# Nanobody side chains against RNase P component 2

The site on Vulcanisaeta RNase P component 2 posed a problem of mixed chemistry. Nonpolar side chains lay among acidic and basic ones, across helix, loop and strand. A binder had to cover this surface while compensating any polar groups that it stripped of water.

Target sequence: MRYVILDVYPSDRVDYVLAELNNWFRLLAGKDAIGVELRVVKKYEIGRVIVGVPNPLVKYLRSAIVIVGRSNGTALVTVKVSGTMRKALAIASSVQYLFHEFQNM

Starting nanobody (VHH): EVQLVESGGGLVQPGGSLTLSCAASGSSFSIYYMAWYRQAPGKKRELVAGINNKGEIRYMDSVKGRFTISRDNAKNSVYLQMNSLRAEDTAVYYCAASVFARDEDYDYWGQGTLVTVSS

Structure prediction before any mutation:
């Protein structure tokens, strides 16, 4: 498993981003995604989410992130990719939300 | 994010019918996978029926042919038509929503509506 930590701005777009990531992930992976589900490990109210994916399929999720990140009205950035859930949770709780400057505007 | 409110529960005789409704509020209802779960006293909560954002449907085996799930994205609503009700269908019924197709781990839940099937 790989664990991808994502920051989304504005924070109310997290569900939209996850839906679009899943749509593009399944389109890109085709047959390779049969019987495979993306895993939402944790959502943070601030606009951070950790998504789990099997190692062979991480390339499709990373491609989906690039595609979805180009959409209007939503900023999406990868904070880190981790090999373990424990490291992903530790990074997610310690690294400052990447859009913090936009929240006080 | 979405808030869910169920309605339509009540007391019904065996062989009777009920329609449950779930009204969603919030944005982007059409992106969600929707489901009905039920929980009887002392039992684990179980999936009854699901309908994804493309309208694809699944049922638990014991309700196939008796229950029908449907959704109306224009009304931000999902429905469960329950026919040929049996005593074992007695439970609190919950509406649930998630962005991903999950059988057990839905993000949003209603407060539930009680269905009692009794003579």
């Amino acid at each position: 498993m790989r664990y991808v930590i994502l920051d989304v701005y504005p924070s109310d777009r997290v569900d939209y981003v996850l839906a679009e990531l899943n749509n593009w992930f399944r389109l890109l992976a085709g047959k390779d995604a049969i019987g495979v589900e993306l895993r939402v490990v944790k959502k943070y109210e601030i606009g951070r989410v950790i998504v789990g994916v099997p190692n062979p399929l991480v390339k499709y999720l990373r491609s989906a992130i690039v595609i979805v990140g180009r959409s209007n009205g939503t900023a999406l950035v990868t904070v880190k990719v981790s090999g373990t859930m424990r490291k992903a949770l530790a990074i997610a709780s310690s690294v400052q939300y990447l859009f913090h400057e936009f929240q006080n505007m | 994010e979405v808030q869910l409110v169920e309605s339509g529960g009540g007391l019904v005789q065996p062989g009777g019918s009920l329609t449950l409704s779930c009204a969603a509020s919030g944005s982007s209802f059409s992106i969600y996978y929707m489901a009905w779960y039920r929980q009887a006293p002392g039992k684990k909560r179980e999936l009854v029926a699901g309908i994804n954002n493309k309208g694809e449907i699944r049922y638990m085996d014991s309700v196939k042919g008796r229950f029908t799930i449907s959704r109306d994205n224009a009304k931000n609503s999902v429905y469960l038509q329950m026919n040929s009700l049996r005593a074992e269908d007695t439970a609190v019924y919950y509406c649930a929503a998630s962005v991903f197709a999950r059988d057990e781990d839905y993000d949003y839940w209603g407060q539930g509506t009680l269905v009692t099937v009794s003579s």

All structures and binding outcomes here were computed by a prediction model, and none was measured. Numbering runs sequentially along each chain. Every replacement lay in the binder's recognition loops (CDRs), and each mutant was built from and compared with the baseline, the best design up to that point.

## 1. F100Y

This replacement added a hydroxyl to F100 in CDR3. The starting design could not be placed reliably on the target, so the partners of its residues were unknown. In this binder, F100Y reduced predicted binding and was dropped. The mutant's placement was also uncertain, but the hydroxyl may have been too bulky or too polar.

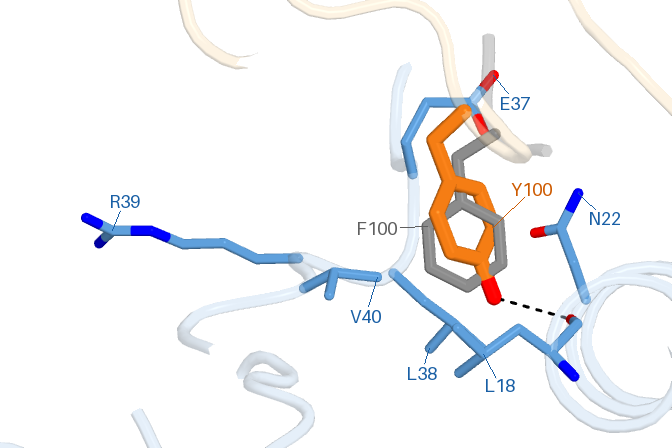
F100Y with target L18, N22, E37, L38, R39 and V40, showing the old side chain in gray, the new one in orange and target residues in blue. Throughout, dashed lines are the polar contacts of just the one model drawn; only those that persist from model to model count as bonds in the text.

## 2. V99Y, F100S and R102V

Three CDR3 replacements enlarged a valine, removed an aromatic ring and deleted a positive charge. Following these changes, the target was predicted to be bound less well than by the baseline. No dependable pose emerged, and the loss could not be assigned to any one replacement.

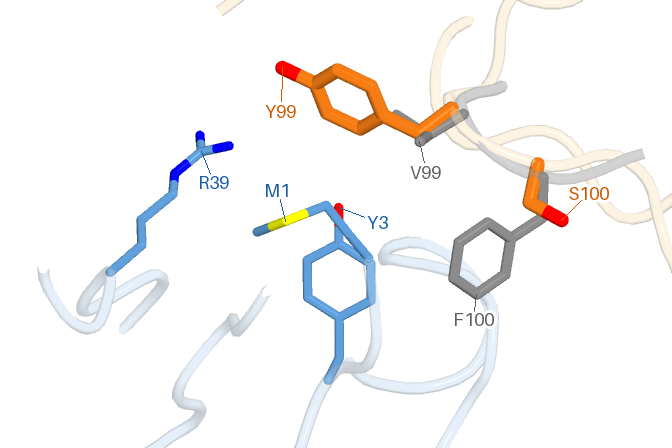
V99Y and F100S with target M1, Y3 and R39, the old binder laid onto the new pose.

## 3. R102S

The long, cationic R102 in CDR3 became a small, neutral serine. Computationally, this mutant bound comparably to the baseline, which stayed in place. Its contacts remained unresolved, but the tie suggested that arginine contributed little in this background.

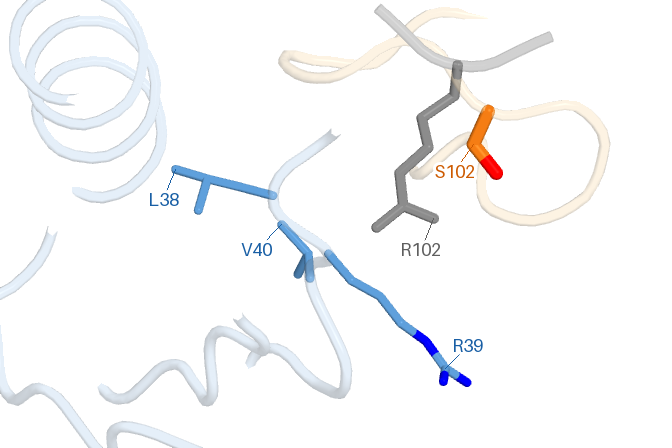
R102S with target L38, R39 and V40.

## 4. Y32V, V99A and D107T

This mutant shrank Y32 in CDR1, trimmed V99 and neutralized D107 in CDR3. With all three introduced, the computed verdict for binding was impairment. No clear interface accounted for it, although smaller side chains at 32 and 99 may have offered too little packing surface.

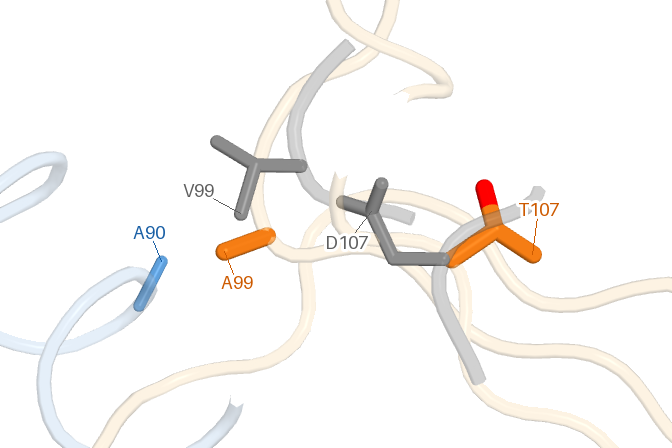
V99A and D107T with target A90, the old binder overlaid on the new pose.

## 5. Y32V

Here Y32 alone exchanged its phenol for a short, branched side chain. The Y32V variant showed reduced predicted binding to the target. Its orientation was unsettled, but losing tyrosine evidently did harm without any accompanying change in CDR3.

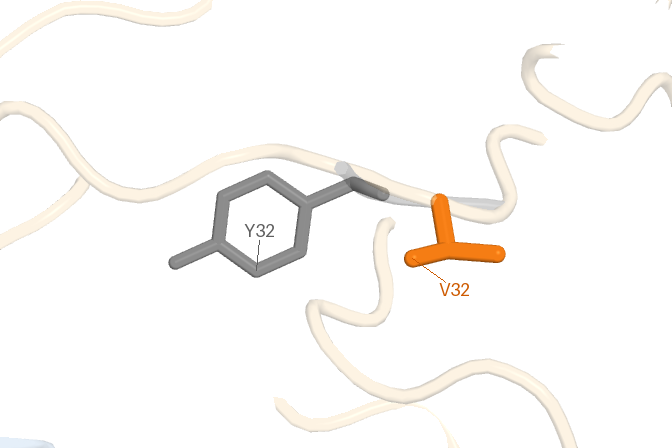
Y32V, with the old binder laid onto the new pose and no target residue near enough to draw.

## 6. Y32F

Phenylalanine kept the ring of Y32 and removed only its hydroxyl. In this binder, Y32F lowered modelled binding, again without a trustworthy pose. Since both valine and phenylalanine lacked the hydroxyl, a hydrogen-bonding role for tyrosine was a reasonable inference.

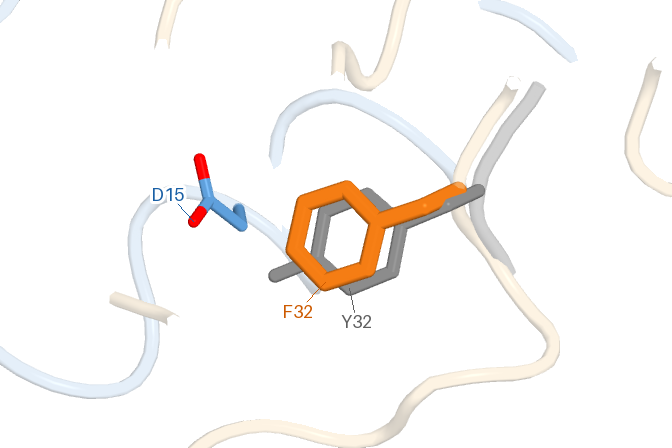
Y32F with target D15.

## 7. F100D

A short carboxylate took the place of the hydrophobic ring of F100. Following F100D, the target was expected to be bound more weakly than by the baseline. No contacts could be assigned. Together with F100Y, the result suggested a nonpolar environment, where burying a charge would be costly.

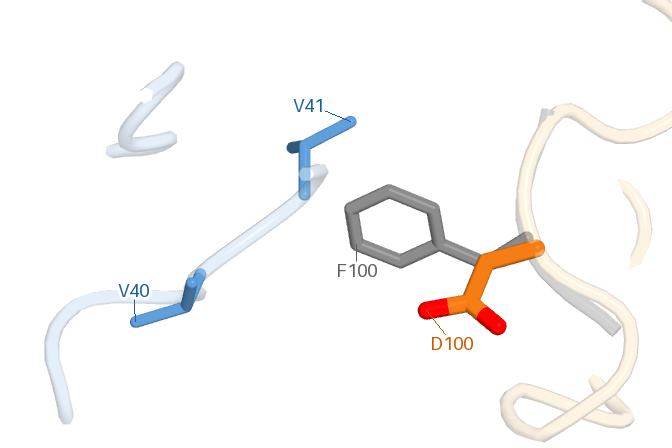
F100D with target V40 and V41, the old binder superposed on the new pose.

## 8. V99I

Isoleucine extended V99 by one carbon while preserving its branching and nonpolar character. Computationally, the binder carrying V99I bound unfavorably compared with the baseline. The geometry remained uncertain, but a penalty for so modest an addition hinted at limited room.

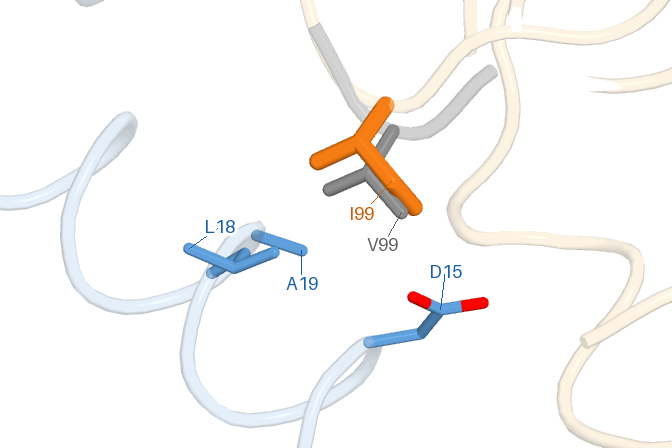
V99I with target D15, L18 and A19.

## 9. I31K, F100L and D107Q

This mutant put a charge on nonpolar position 31 in CDR1, made position 100 aliphatic and replaced the acid at 107 with an amide. Once these were introduced, the predicted verdict was impaired binding. Neither a reliable structure nor a matching single mutant showed which replacement was responsible.

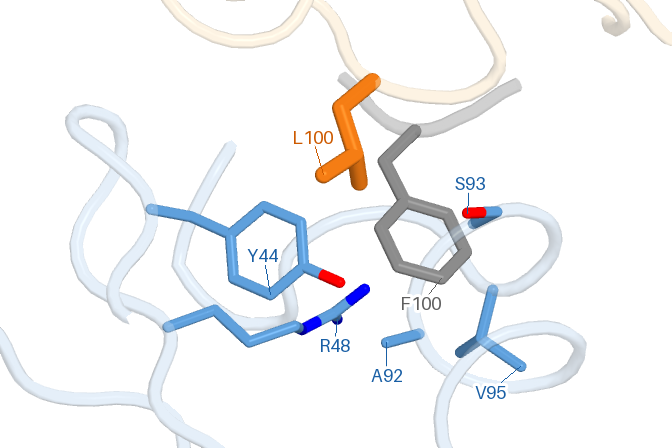
F100L with target Y44, R48, A92, S93 and V95, the old binder laid onto the new pose.

## 10. V99R

Compact V99 became a long, positively charged arginine. The V99R variant showed weaker computed binding and no settled position on the target. Crowding could have explained both this result and V99I, with charge burial a possible further cost here.

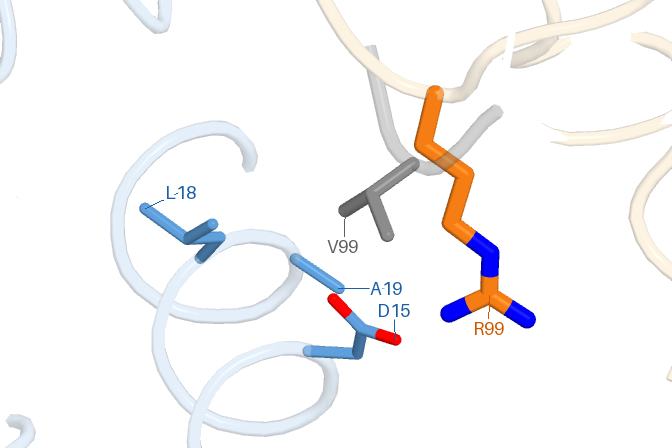
V99R with target D15, L18 and A19.

## 11. I31G

Glycine removed the side chain of I31 entirely. In this binder, I31G reduced predicted binding. Its contacts were unknown, so lost hydrophobic packing and a more flexible CDR1 backbone were both plausible causes.

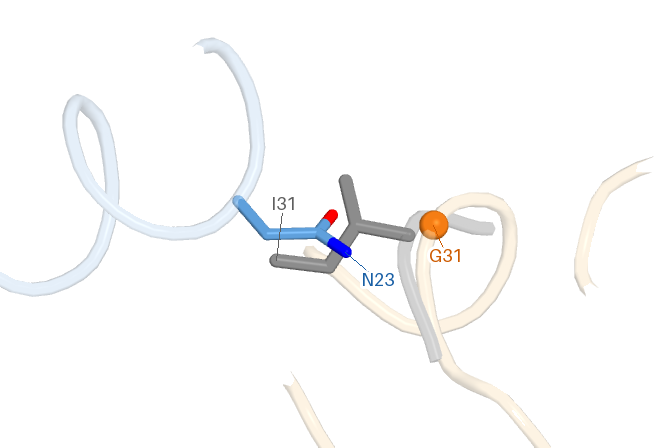
I31G with target N23, the old binder overlaid on the new pose.

## 12. V99Q, D107F and Y108I

Within CDR3, V99 became longer and polar, D107 became aromatic, and Y108 lost its ring and hydroxyl. Following these replacements, the target was modelled as less well bound than by the baseline. The pose was too doubtful to explain why, and the combined loss did not show that each replacement was harmful.

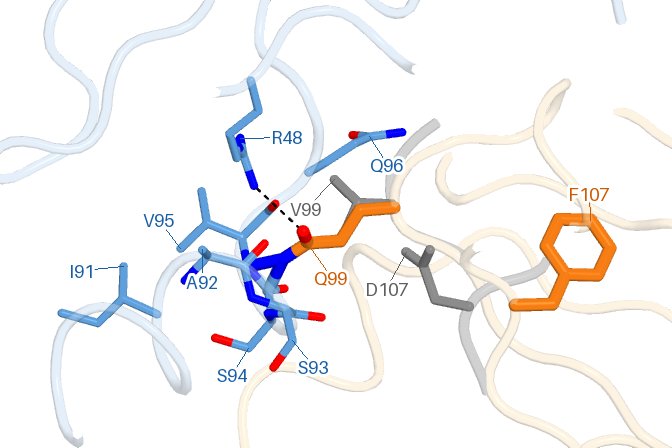
V99Q and D107F with target R48, I91, A92, S93, S94, V95 and Q96, the old binder superposed on the new pose.

## 13. V99Y

Tyrosine replaced V99, this time with F100 and R102 intact. Computationally, the mutant compared unfavorably with the baseline, still the starting design. Its interface was undefined. Isoleucine, arginine and tyrosine differed in chemistry but were all larger than valine, making size the simplest shared explanation.

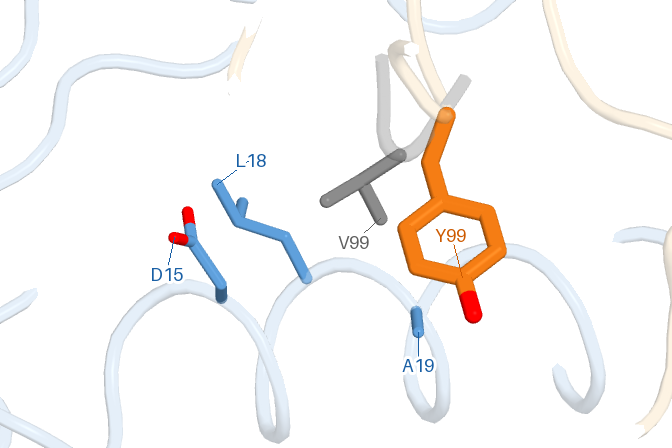
V99Y with target D15, L18 and A19.

## 14. I31F, A101R and R102E

I31 gained an aromatic ring, while in CDR3 the small A101 became arginine and the charge at 102 was reversed. With this set introduced, the modelled verdict for binding was impairment. No credible pose was available to separate the effects of added bulk and rearranged charge.

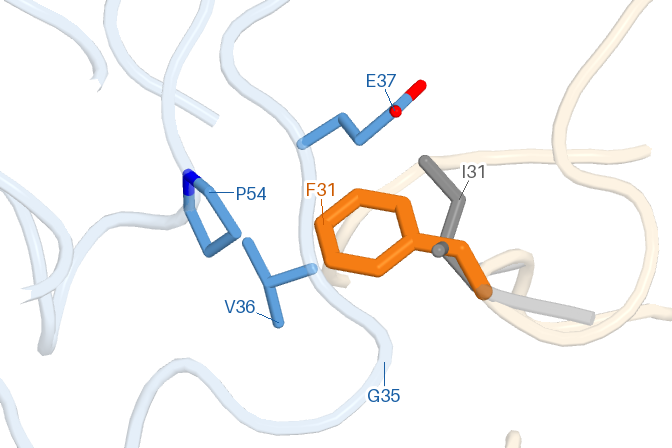
I31F with target G35, V36, E37 and P54, the old binder laid onto the new pose.

## 15. D107Y

D107, an acid late in CDR3 with no known partner, became a neutral tyrosine. The D107Y variant showed improved predicted binding and became the baseline.

The binder could now be placed on the target, yet Y107 made no consistent contact with it, so direct interactions did not explain the gain. Removing the carboxylate may have relieved an electrostatic penalty or changed the loop's preferred shape. Earlier mutants that neutralized this position had also carried other replacements, which could have masked a benefit.

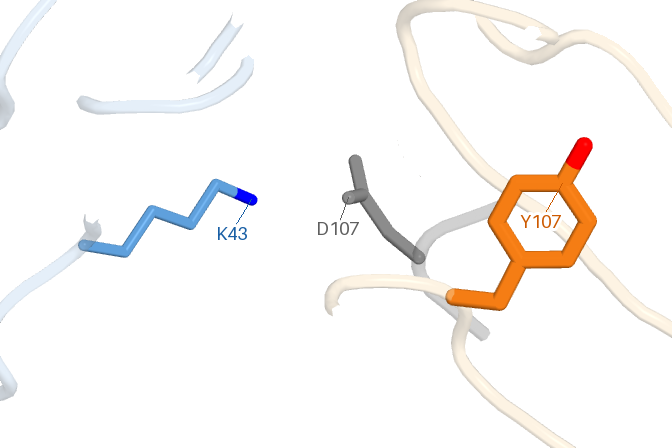
D107Y with target K43.

## 16. S28I, Y106S and Y107A

This mutant made S28 in CDR1 hydrophobic and shrank two adjacent CDR3 tyrosines. In the baseline, Y106 lay against target V40, V41, K42 and K43, while neither S28 nor Y107 had a steady partner. In this binder, the three replacements greatly boosted predicted binding, and all were carried forward.

I28 now rested against target Y16, and S106 touched only target V40. Elsewhere in the binder, F100 left target E37 and gained contacts with target R39 and V51. Binder A101 met target E37, and binder D103 stopped packing against target V40.

Isoleucine plausibly added a nonpolar anchor on the helix, while the smaller residues may have let CDR3 seat F100 more fully. No mutant separated these effects. The result did show that a ring at 107 was dispensable in this combination, consistent with the earlier gain having come from removal of aspartate.

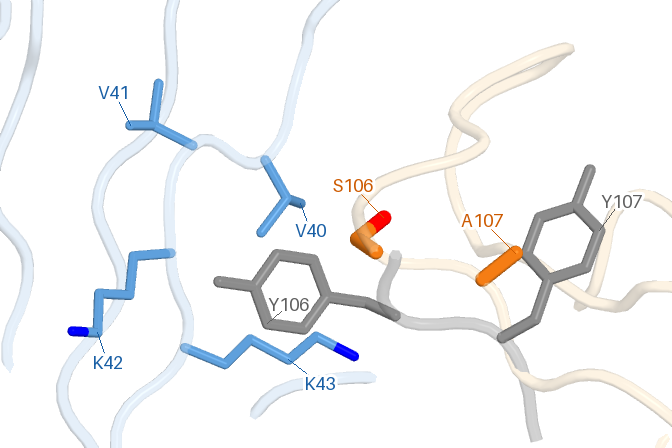
Y106S and Y107A with target V40, V41, K42 and K43.

## 17. F100I, R102Y and D103W

These replacements altered three contacting residues in CDR3. F100 had nestled among target L18, N22, L38, R39, V40 and V51. R102 had lain against target E37 and formed a salt bridge with it. D103 had touched target R39 and hydrogen-bonded to the backbone of target V40.

Following the replacements, the target was predicted to be bound far less well than by the baseline, which was retained. The mutant no longer had a reliable pose. Isoleucine probably filled the space of the flat ring poorly, tyrosine could not form the salt bridge, and tryptophan was a bulky substitute for a small hydrogen-bond acceptor. Their individual costs were unknown, and the neutral R102S result in the starting background cautioned against blaming the salt bridge alone.

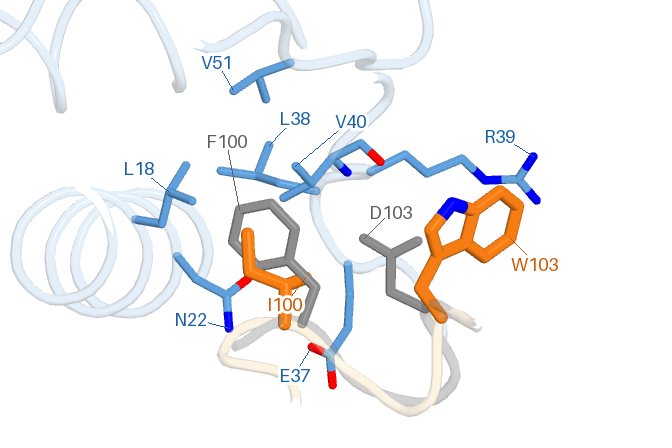
F100I and D103W with target L18, N22, E37, L38, R39, V40 and V51.

## The resulting design

Mutant 16 ranked highest overall and far above the start, with a confidently predicted interface. It differed from the start by S28I, Y106S and D107A, the last reached by way of tyrosine.

Final sequence: EVQLVESGGGLVQPGGSLTLSCAASGSIFSIYYMAWYRQAPGKKRELVAGINNKGEIRYMDSVKGRFTISRDNAKNSVYLQMNSLRAEDTAVYYCAASVFARDEDSAYWGQGTLVTVSS

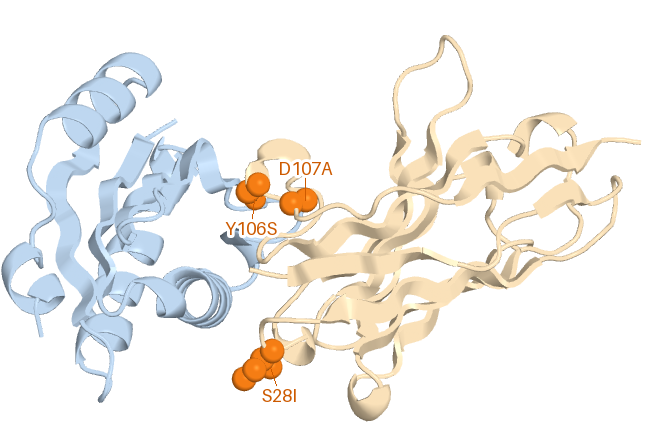
The whole final complex, with the target in pale blue, the binder in pale orange and side chains that differ from the start as orange spheres.

## What this target wanted from a binder

The predictions favored a closely fitted nonpolar center in CDR3. Binder F100 spanned the target's helix and strands, from L18 and N22 to V40 and V51, and neither tyrosine nor aspartate served as well. Binder V99 sat against target D15, L18 and A19, a position close to the helix that may explain why larger residues fared worse. In CDR1, I28 and I31 supplied hydrophobic cover for target Y16, with I31 also touching target D15.

Around that center, the favored design paired polar groups. Binder Y32 hydrogen-bonded to target D15, consistent with the cost of removing its hydroxyl, and binder Y108 hydrogen-bonded to target D15 and K43. Binder D103 engaged the backbone of target V40, while A101 and R102 met target E37. Support for these latter residues was thinner, since A101, D103 and Y108 were never replaced alone and R102 was dispensable in the starting design.

On balance, the predictions favored keeping phenylalanine at 100, valine at 99, tyrosine at 32 and isoleucine at 31, and combining isoleucine at 28 with small, neutral residues at 106 and 107. They weighed against extra bulk at 99, polarity at 100, loss of the hydroxyl at 32, glycine at 31 and aspartate at 107.